Researcher: The target is SsrA-binding protein from Agathobacter rectalis: MTIENRKANYDYFIEDKIECGISLKGNEVKSIHNGMCNIKDSWCQIQNGNLVVRGMHITPWHTSNSYDIDVDREIQLLAHKKEIFKLENKLKTDGYTLIPLKIYFNDKGKCKMLVGICKGKHTYDKRNALKEKQIKRDIERSYK

The starting design is a 64-residue minibinder: NQLEEYLQYLEESKEFYEQILAEYEAEAANLSGEDYELFEAQLEIVREYIRDYEEEIEEAKAAQ

Modelled complex:
């Protein structure tokens, strides 16, 4: 199963990519395995030195007591420390955003997320007259 | 100081993933068949990261 964020290629220049593990609960893994996940308006952040994804919507697997799946919960991503340090340093440089590009199961059955190190593609050039507010709204919509 | 902060970050991250692993192991006991195999692959991801932290911590300590 592969879940792609096709919108990301239209909205961003994808400068680099990292592959991460995802800290999922058992019923969440099952939901994703059955394609019941949406990453279209999601984004990643570094929180206290840890990489997380926000805005990722996982539809509850029907046999679980949906109590274990918070569809809006902040989800821990698993990445190597060297990669997190590189990301953290790069994010201190203006204009970078971390965007989930796809979720997939690798050839060993492990659920992974490909995260892009991205810059906005058209928000500046196409919107010369537009000010910070419009760009800010577009970024917020992209995070949702 | 930056090396000490880096080492503390690694130790805290390792502890965090060890807590995740413990939760995953308890959850795995409630699964069977395909659901167990699917989730067991997730446990192995966490174990790999814990091993990587252990190695990085040892390397950072040796560099002090």
């Amino acid at each position: 199963m592969t879940i792609e964020n096709r919108k990301a290629n239209y909205d961003y220049f994808i400068e680099d990519k990292i592959e991460c593990g995802i800290s999922l609960k058992g019923n969440e893994v099952k939901s994703i395995h059955n394609g019941m996940c949406n990453i279209k308006d999601s984004w990643c952040q570094i929180q206290n030195g840890n990489l997380v994804v926000r805005g990722m919507h996982i539809t509850p697997w029907h046999t679980s007591n949906s109590y274990d799946i918070d569809v809006d919960r902040e989800i821990q991503l698993l990445a190597h420390k060297k990669e997190i340090f590189k990301l953290e340093n790069k994010l201190k440089t203006d204009g970078y955003t971390l965007i989930p590009l796809k979720i997939y199961f690798n050839d060993k059955g492990k659920c992974k997320m490909l995260v892009g190190i991205c810059k906005g593609k058209h928000t500046y050039d196409k919107r010369n007259a537009l000010k910070e507010k419009q760009i800010k709204r577009d970024i917020e919509r992209s995070y949702k | 100081n930056q090396l000490e902060e880096y080492l503390q970050y690694l130790e805290e991250s390792k502890e965090f993933y060890e807590q995740i692993l413990a939760e995953y192991e308890a959850e795995a006991a409630n699964l069977s068949g395909e659901d167990y195999e699917l989730f067991e692959a997730q446990l192995e991801i966490v174990r790999e990261y814990i091993r990587d932290y252990e190695e990085e911590i040892e390397e950072a300590k040796a560099a002090q």

Where do they meet?

Modeller: Binder helices 1 and 2 lie across the target's strand around Leu78, reaching Ser23 to His33 on one side, His80 to Phe85 on the other, and Lys110 alongside. These structures are computed, and each change in binding reflects how a prediction model rates the interface, with nothing measured.

Researcher: What does E56Q do? Binder Glu56, on helix 2, has no steady target contact.

Modeller: The candidate ranks about level with the start, which remains the running best. It has no reliable pose to interpret.

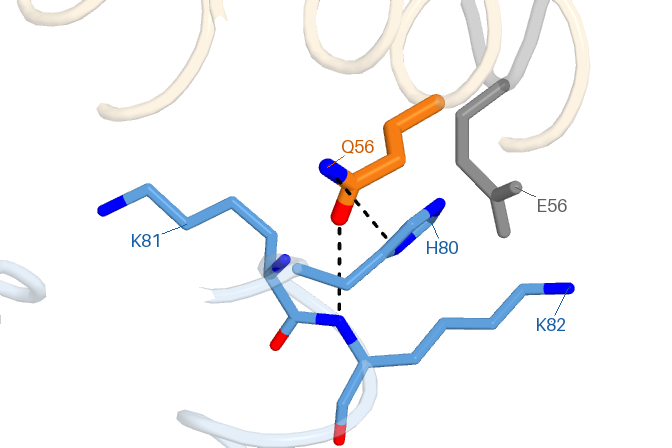
E56Q near target His80, Lys81 and Lys82, with the old side chain gray, the new one orange and target residues blue. Dashes in these pictures mark polar contacts in a single prediction; the description keeps to bonds found in a majority of the models.

Researcher: And Y24F, E27D and E56R together? On helix 1, Tyr24 hydrogen-bonds to target Ser23 and rests against it and Leu24, while Glu27 touches target Lys25 and bonds to the Gly26 backbone.

Modeller: That is a poorer predicted binder, with an uncertain pose. Losing the hydroxyl or shortening the acid could break those bonds, but the mutations aren't separated.

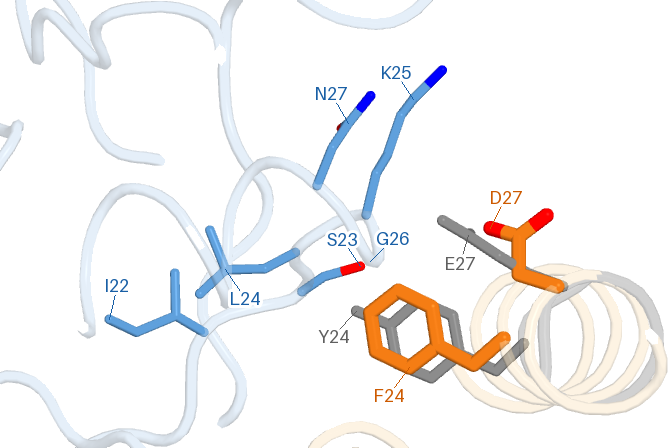
Y24F and E27D, laid onto the earlier pose, near target Ser23 to Gly26.

Researcher: What about Y24W alone, at that same contact with target Ser23 and Leu24?

Modeller: It ranks lower, and the model cannot place it confidently. Tryptophan may be too bulky for this loop, or unable to reproduce tyrosine's hydrogen bond.

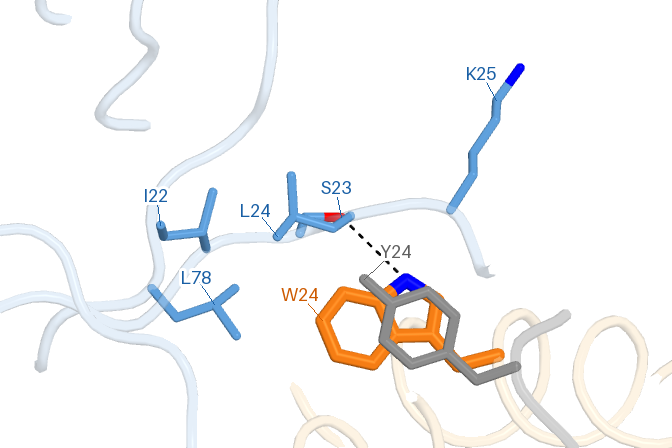
Y24W near target Ser23, Leu24 and Lys25.

Researcher: Does reversing the charge at the uncontacted Glu56, with E56K, matter?

Modeller: The ranking hardly moves, and the start stays. Lys56 grazes target His80. Binder Tyr53 gains contacts with target His80 and Lys81, while binder Tyr6 and Tyr9 lose theirs with target Phe85 and Gly49 respectively, perhaps an even trade.

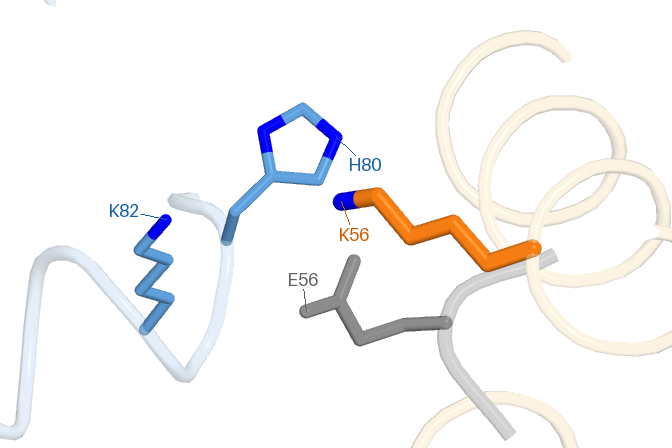
E56K near target His80 and Lys82.

Researcher: How about S13T with E44D? Ser13, on helix 1, brushes target Asn50, and Glu44, on helix 2, lies against target Lys110.

Modeller: This candidate is far more likely to bind, by the model, and becomes the running best. Thr13 still only brushes Asn50, Asp44 eases away from Lys110, and binder Ile20 now meets target Ser23. Such small shifts don't explain the gain, and neither mutation can take sole credit.

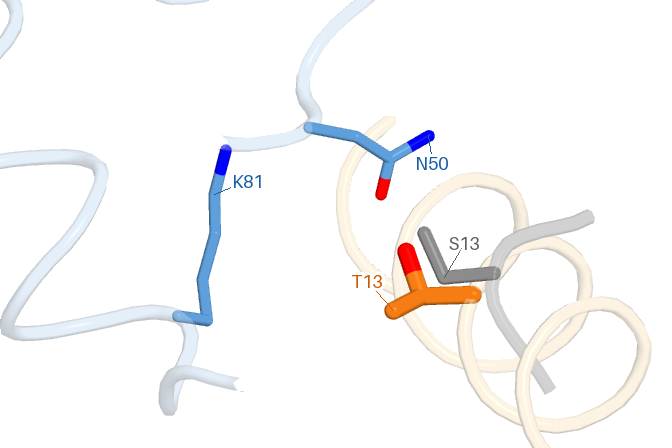
S13T near target Asn50 and Lys81.

Researcher: Take I45A, E48N and Y49F, all on helix 2. Ile45 sits against target Lys110, Cys111 and Lys112, and Glu48 forms a salt bridge with Lys110. Tyr49 covers target Leu78 to His80 and bonds to the Gly21 and Leu78 backbones.

Modeller: The calculation strongly disfavors it, and no dependable pose emerges. It gives up packing bulk, a charge and a hydroxyl at once, any of which could matter.

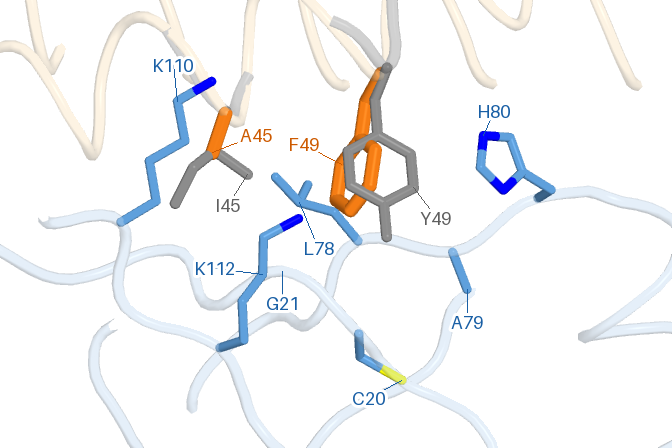
Y49F and I45A, laid onto the earlier pose, near target Gly21, Leu78 and Lys110.

Researcher: And I45D alone, replacing the isoleucine against target Lys110 to Lys112?

Modeller: It ranks far lower, again without a trustworthy pose. In this design, the nearby lysines apparently don't compensate an aspartate for the lost hydrophobic packing.

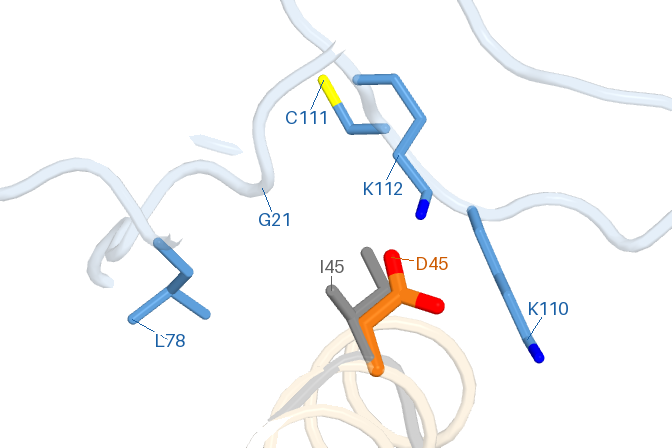
I45D, laid onto the earlier pose, near target Lys110, Cys111 and Lys112.

Researcher: What does Y49A do, removing the ring over target Leu78 to His80?

Modeller: It makes a much poorer predicted binder, with no settled placement. Alanine can neither cover that surface nor reach the backbone, suggesting that Tyr49 is an anchor.

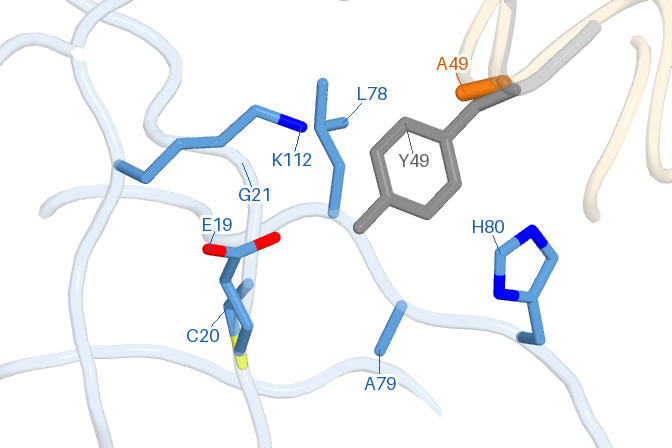
Y49A, laid onto the earlier pose, near target Gly21, Leu78, Ala79 and His80.

Researcher: On helix 1, Phe16 leans on target Asn50 and Gln76. What about F16L?

Modeller: The calculation favors it, so it is the new running best. Leu16 keeps both neighbors. Binder Thr13 gains a hydrogen bond to Asn50 and Ile20 reaches Gln76, though binder Gln42 stops packing against target Cys111. The smaller side chain may let the helix settle better against these polar residues.

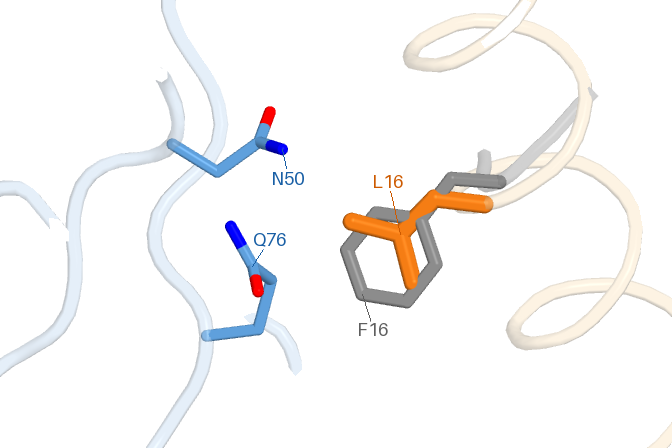
F16L near target Asn50 and Gln76.

Researcher: Consider Y24R, F39M and Y49W. Tyr24 bonds to the backbone of target Ser23 and Leu24, Phe39 on helix 2 covers target Lys25 and Gly26, and Tyr49 holds target Leu78 to His80.

Modeller: It is much less likely to bind, by the model, and the pose changes. Arg24 and Met39 land by target His62, and Trp49 by target Met36 to Asn38, His57 and Thr59. Replacing these aromatics together probably spoils the fit to the original site.

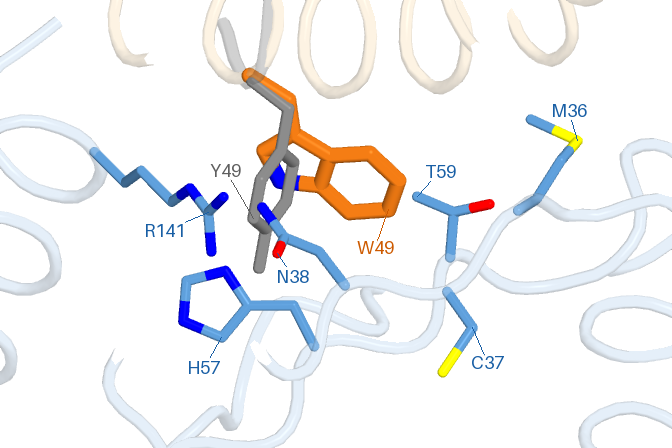
Y49W, with the old binder laid onto the new pose, near target Met36, Cys37, Asn38, His57 and Thr59.

Researcher: What of D35S, A41P and V46Y on helix 2? Asp35 forms a salt bridge with target Lys30, Ala41 skims target Lys108 to Lys110, and Val46 touches target Leu78.

Modeller: The candidate ranks far lower, and its position is uncertain. Serine forfeits the charge pair, proline can strain a helix, and tyrosine may crowd Leu78, but this result can't distinguish among them.

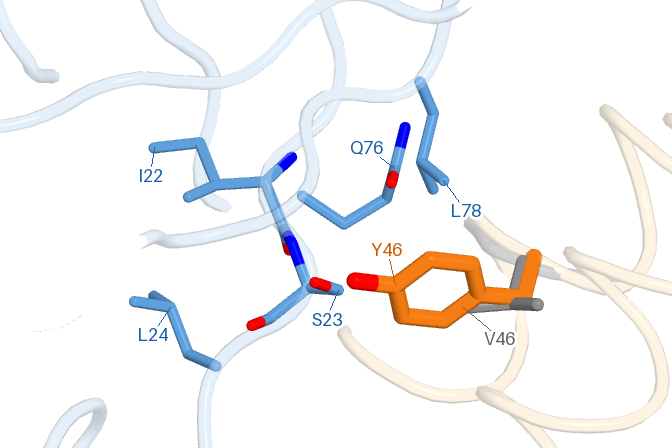
V46Y, laid onto the earlier pose, near target Ser23, Gln76 and Leu78.

Researcher: And Y36F, at a helix 2 tyrosine with no lasting target contact?

Modeller: The calculation is indifferent, so the running best stands. Phe36 stays off the target too, and the hydroxyl seems dispensable.

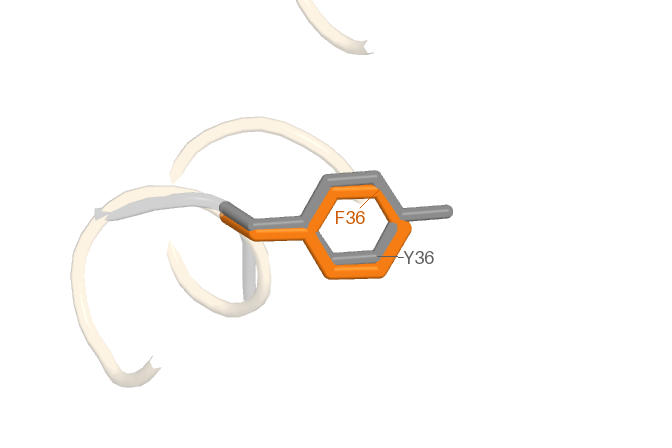
Y36F, with no target residue close enough to draw.

Researcher: What does A41P do by itself, where alanine skims target Lys108 to Lys110?

Modeller: It ranks about the same and isn't kept. Pro41 settles against target Gly109 and Lys110, while binder Asp35 loses its packing with target Lys30. Since proline is tolerated, the earlier drop probably involves D35S or V46Y.

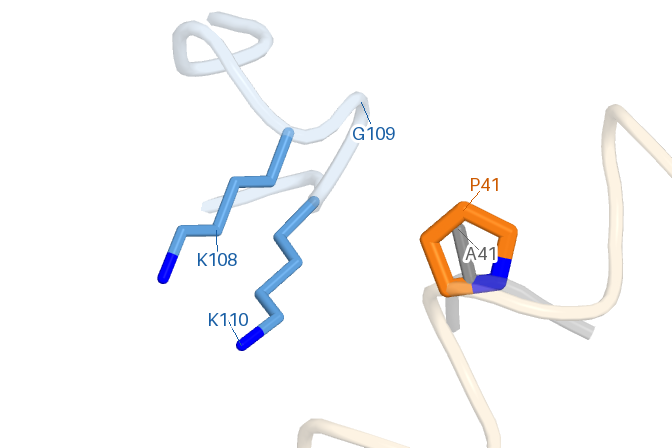
A41P near target Lys108, Gly109 and Lys110.

Researcher: How do Y17L, E27K and I45M fare? Tyr17, on helix 1, lies on target Leu78 and bonds to the Ala79 backbone. Glu27 bonds to the target's Gly26 backbone, and Ile45 contacts target Lys110 to Lys112.

Modeller: They give a far poorer predicted binder. Leu17 hardly reaches Leu78, Lys27 has no steady partner, and binder Thr13 loses its bonds to target Asn50 and Lys81. Met45 still contacts both Lys110 and Lys112, so the lost hydrogen bonds look the likelier cause.

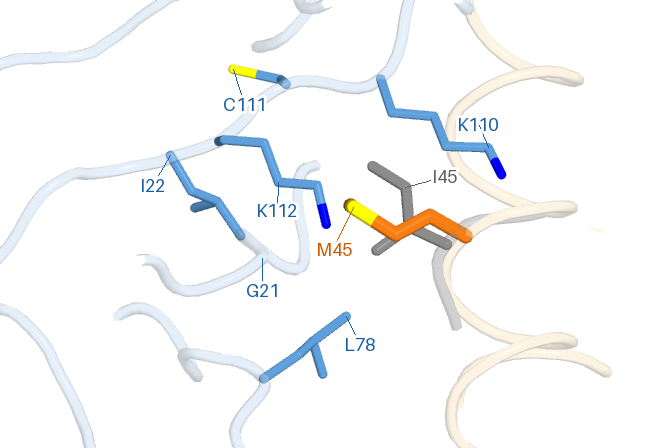
I45M near target Gly21, Lys110 and Lys112.

Researcher: Tyr9, on helix 1, now rests on target Phe85. What happens with Y9A?

Modeller: It ranks higher and takes over as the running best. Ala9 sits against target Lys81 instead. Perhaps a small side chain fits more easily there, though the contacts don't establish why.

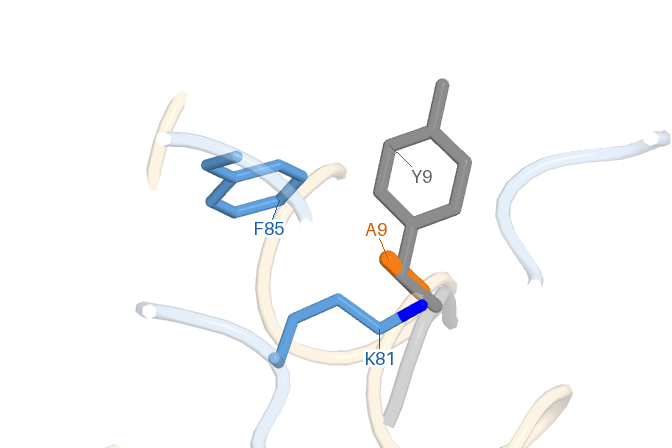
Y9A near target Lys81 and Phe85.

Researcher: And Y17R, Y24Q and E27T? The old residues bond to the target backbone: Tyr17 at Ala79, Tyr24 at Ser23 and Leu24, and Glu27 at Gly26.

Modeller: That combination is heavily disfavored by the calculation and yields no convincing pose. Disturbing backbone bonds along so much of helix 1 may be too costly, though no one mutation can be blamed.

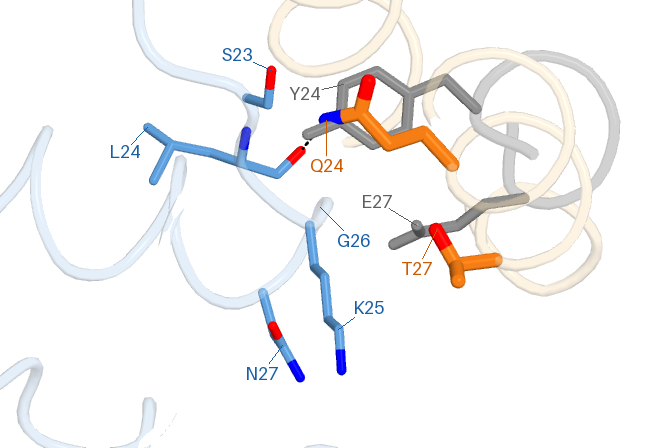
Y24Q and E27T near target Ser23 to Gly26.

Researcher: What about Y24Q, A41P and I45D? Tyr24 holds target Ser23 and Leu24, Ala41 skims target Lys108 to Lys110, and Ile45 lies against target Lys110 to Lys112.

Modeller: This candidate is more likely to bind, by the model, and becomes the running best. Gln24 keeps the Leu24 backbone bond, Pro41 meets Gly109, and Asp45 touches Lys110 and forms a salt bridge with Lys112. Binder Glu27 also regains target Lys25.

I45D alone ranked far lower in an earlier design, so its effect seems to depend on context. Its companions here, or the intervening F16L and Y9A, may position the aspartate to pair with the lysine.

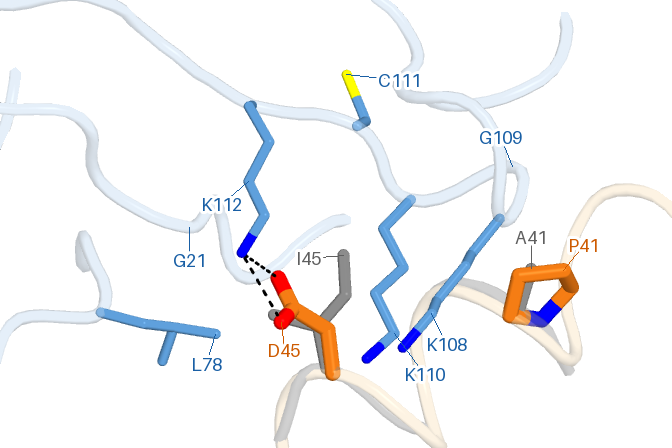
I45D and A41P near target Gly109, Lys110 and Lys112.

Researcher: Does Q2E change anything? Gln2, at the start of helix 1, has no steady target contact.

Modeller: The ranking is essentially unchanged, and so is the running best. Glu2 finds no partner either, which probably explains why its charge matters little.

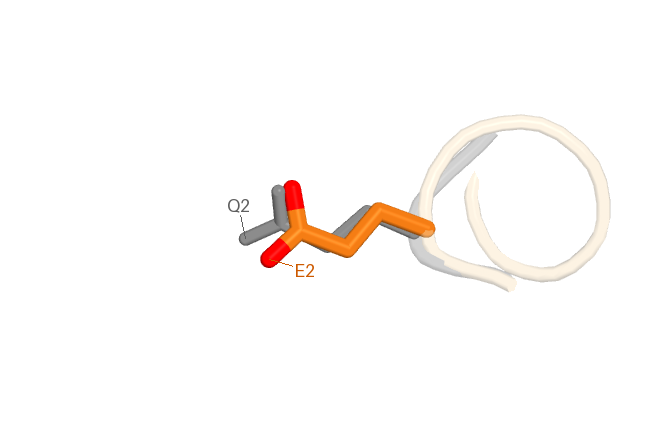
Q2E, with no target residue close enough to draw.

Researcher: And Q2M, Q8A and E18Q, all helix 1 positions without steady target contacts?

Modeller: The candidate is about as likely to bind, by the model, and isn't kept. The new side chains also stay clear of the target.

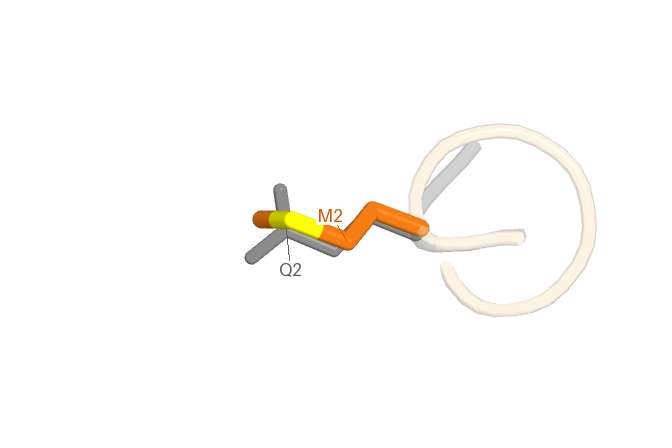
Q2M, with no target residue close enough to draw.

Researcher: Which design is best overall?

Modeller: The one carrying Y9A, S13T, F16L, Y24Q, A41P, E44D and I45D. It ranks far above the start, with a confidently predicted interface. Its sequence is: NQLEEYLQALEETKELYEQILAEQEAEAANLSGEDYELFEPQLDDVREYIRDYEEEIEEAKAAQ

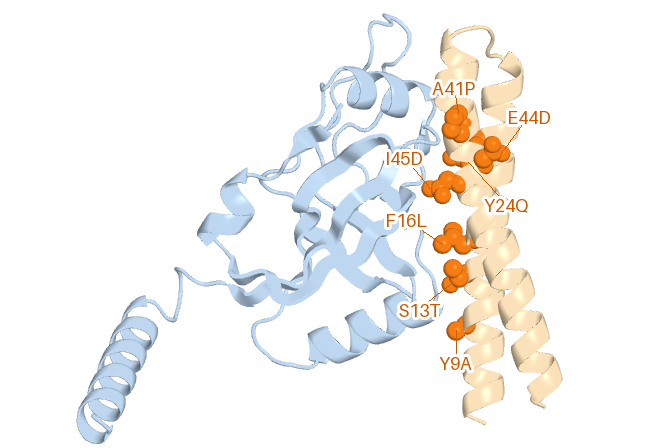
The final complex, with the target pale blue, the binder pale orange and side chains that differ from the start as orange spheres.

Researcher: So what does this target want from a binder?

Modeller: The predictions favor tyrosines at binder positions 17, 49 and 53, which combine packing with hydrogen bonds to the target backbone between Leu77 and Lys81. Only Tyr49 has support from a single mutation. On helix 1, they favor modest side chains: alanine at 9 by target Lys81, and threonine at 13 and leucine at 16 by target Asn50. Binder Gln24, Glu27 and Gln42 supply further backbone bonds, while Leu38 and Phe39 cover target Val29.

In the best design, binder acids at 35, 48 and 45 pair with target Lys30, Lys110 and Lys112 respectively, although aspartate at 45 is favored only alongside other changes. The predictions argue against alanine at 49, tryptophan at 24, and replacing several backbone-bonding residues at once. The changes at positions 2, 8, 18 and 36, and glutamine or lysine at 56, make little predicted difference.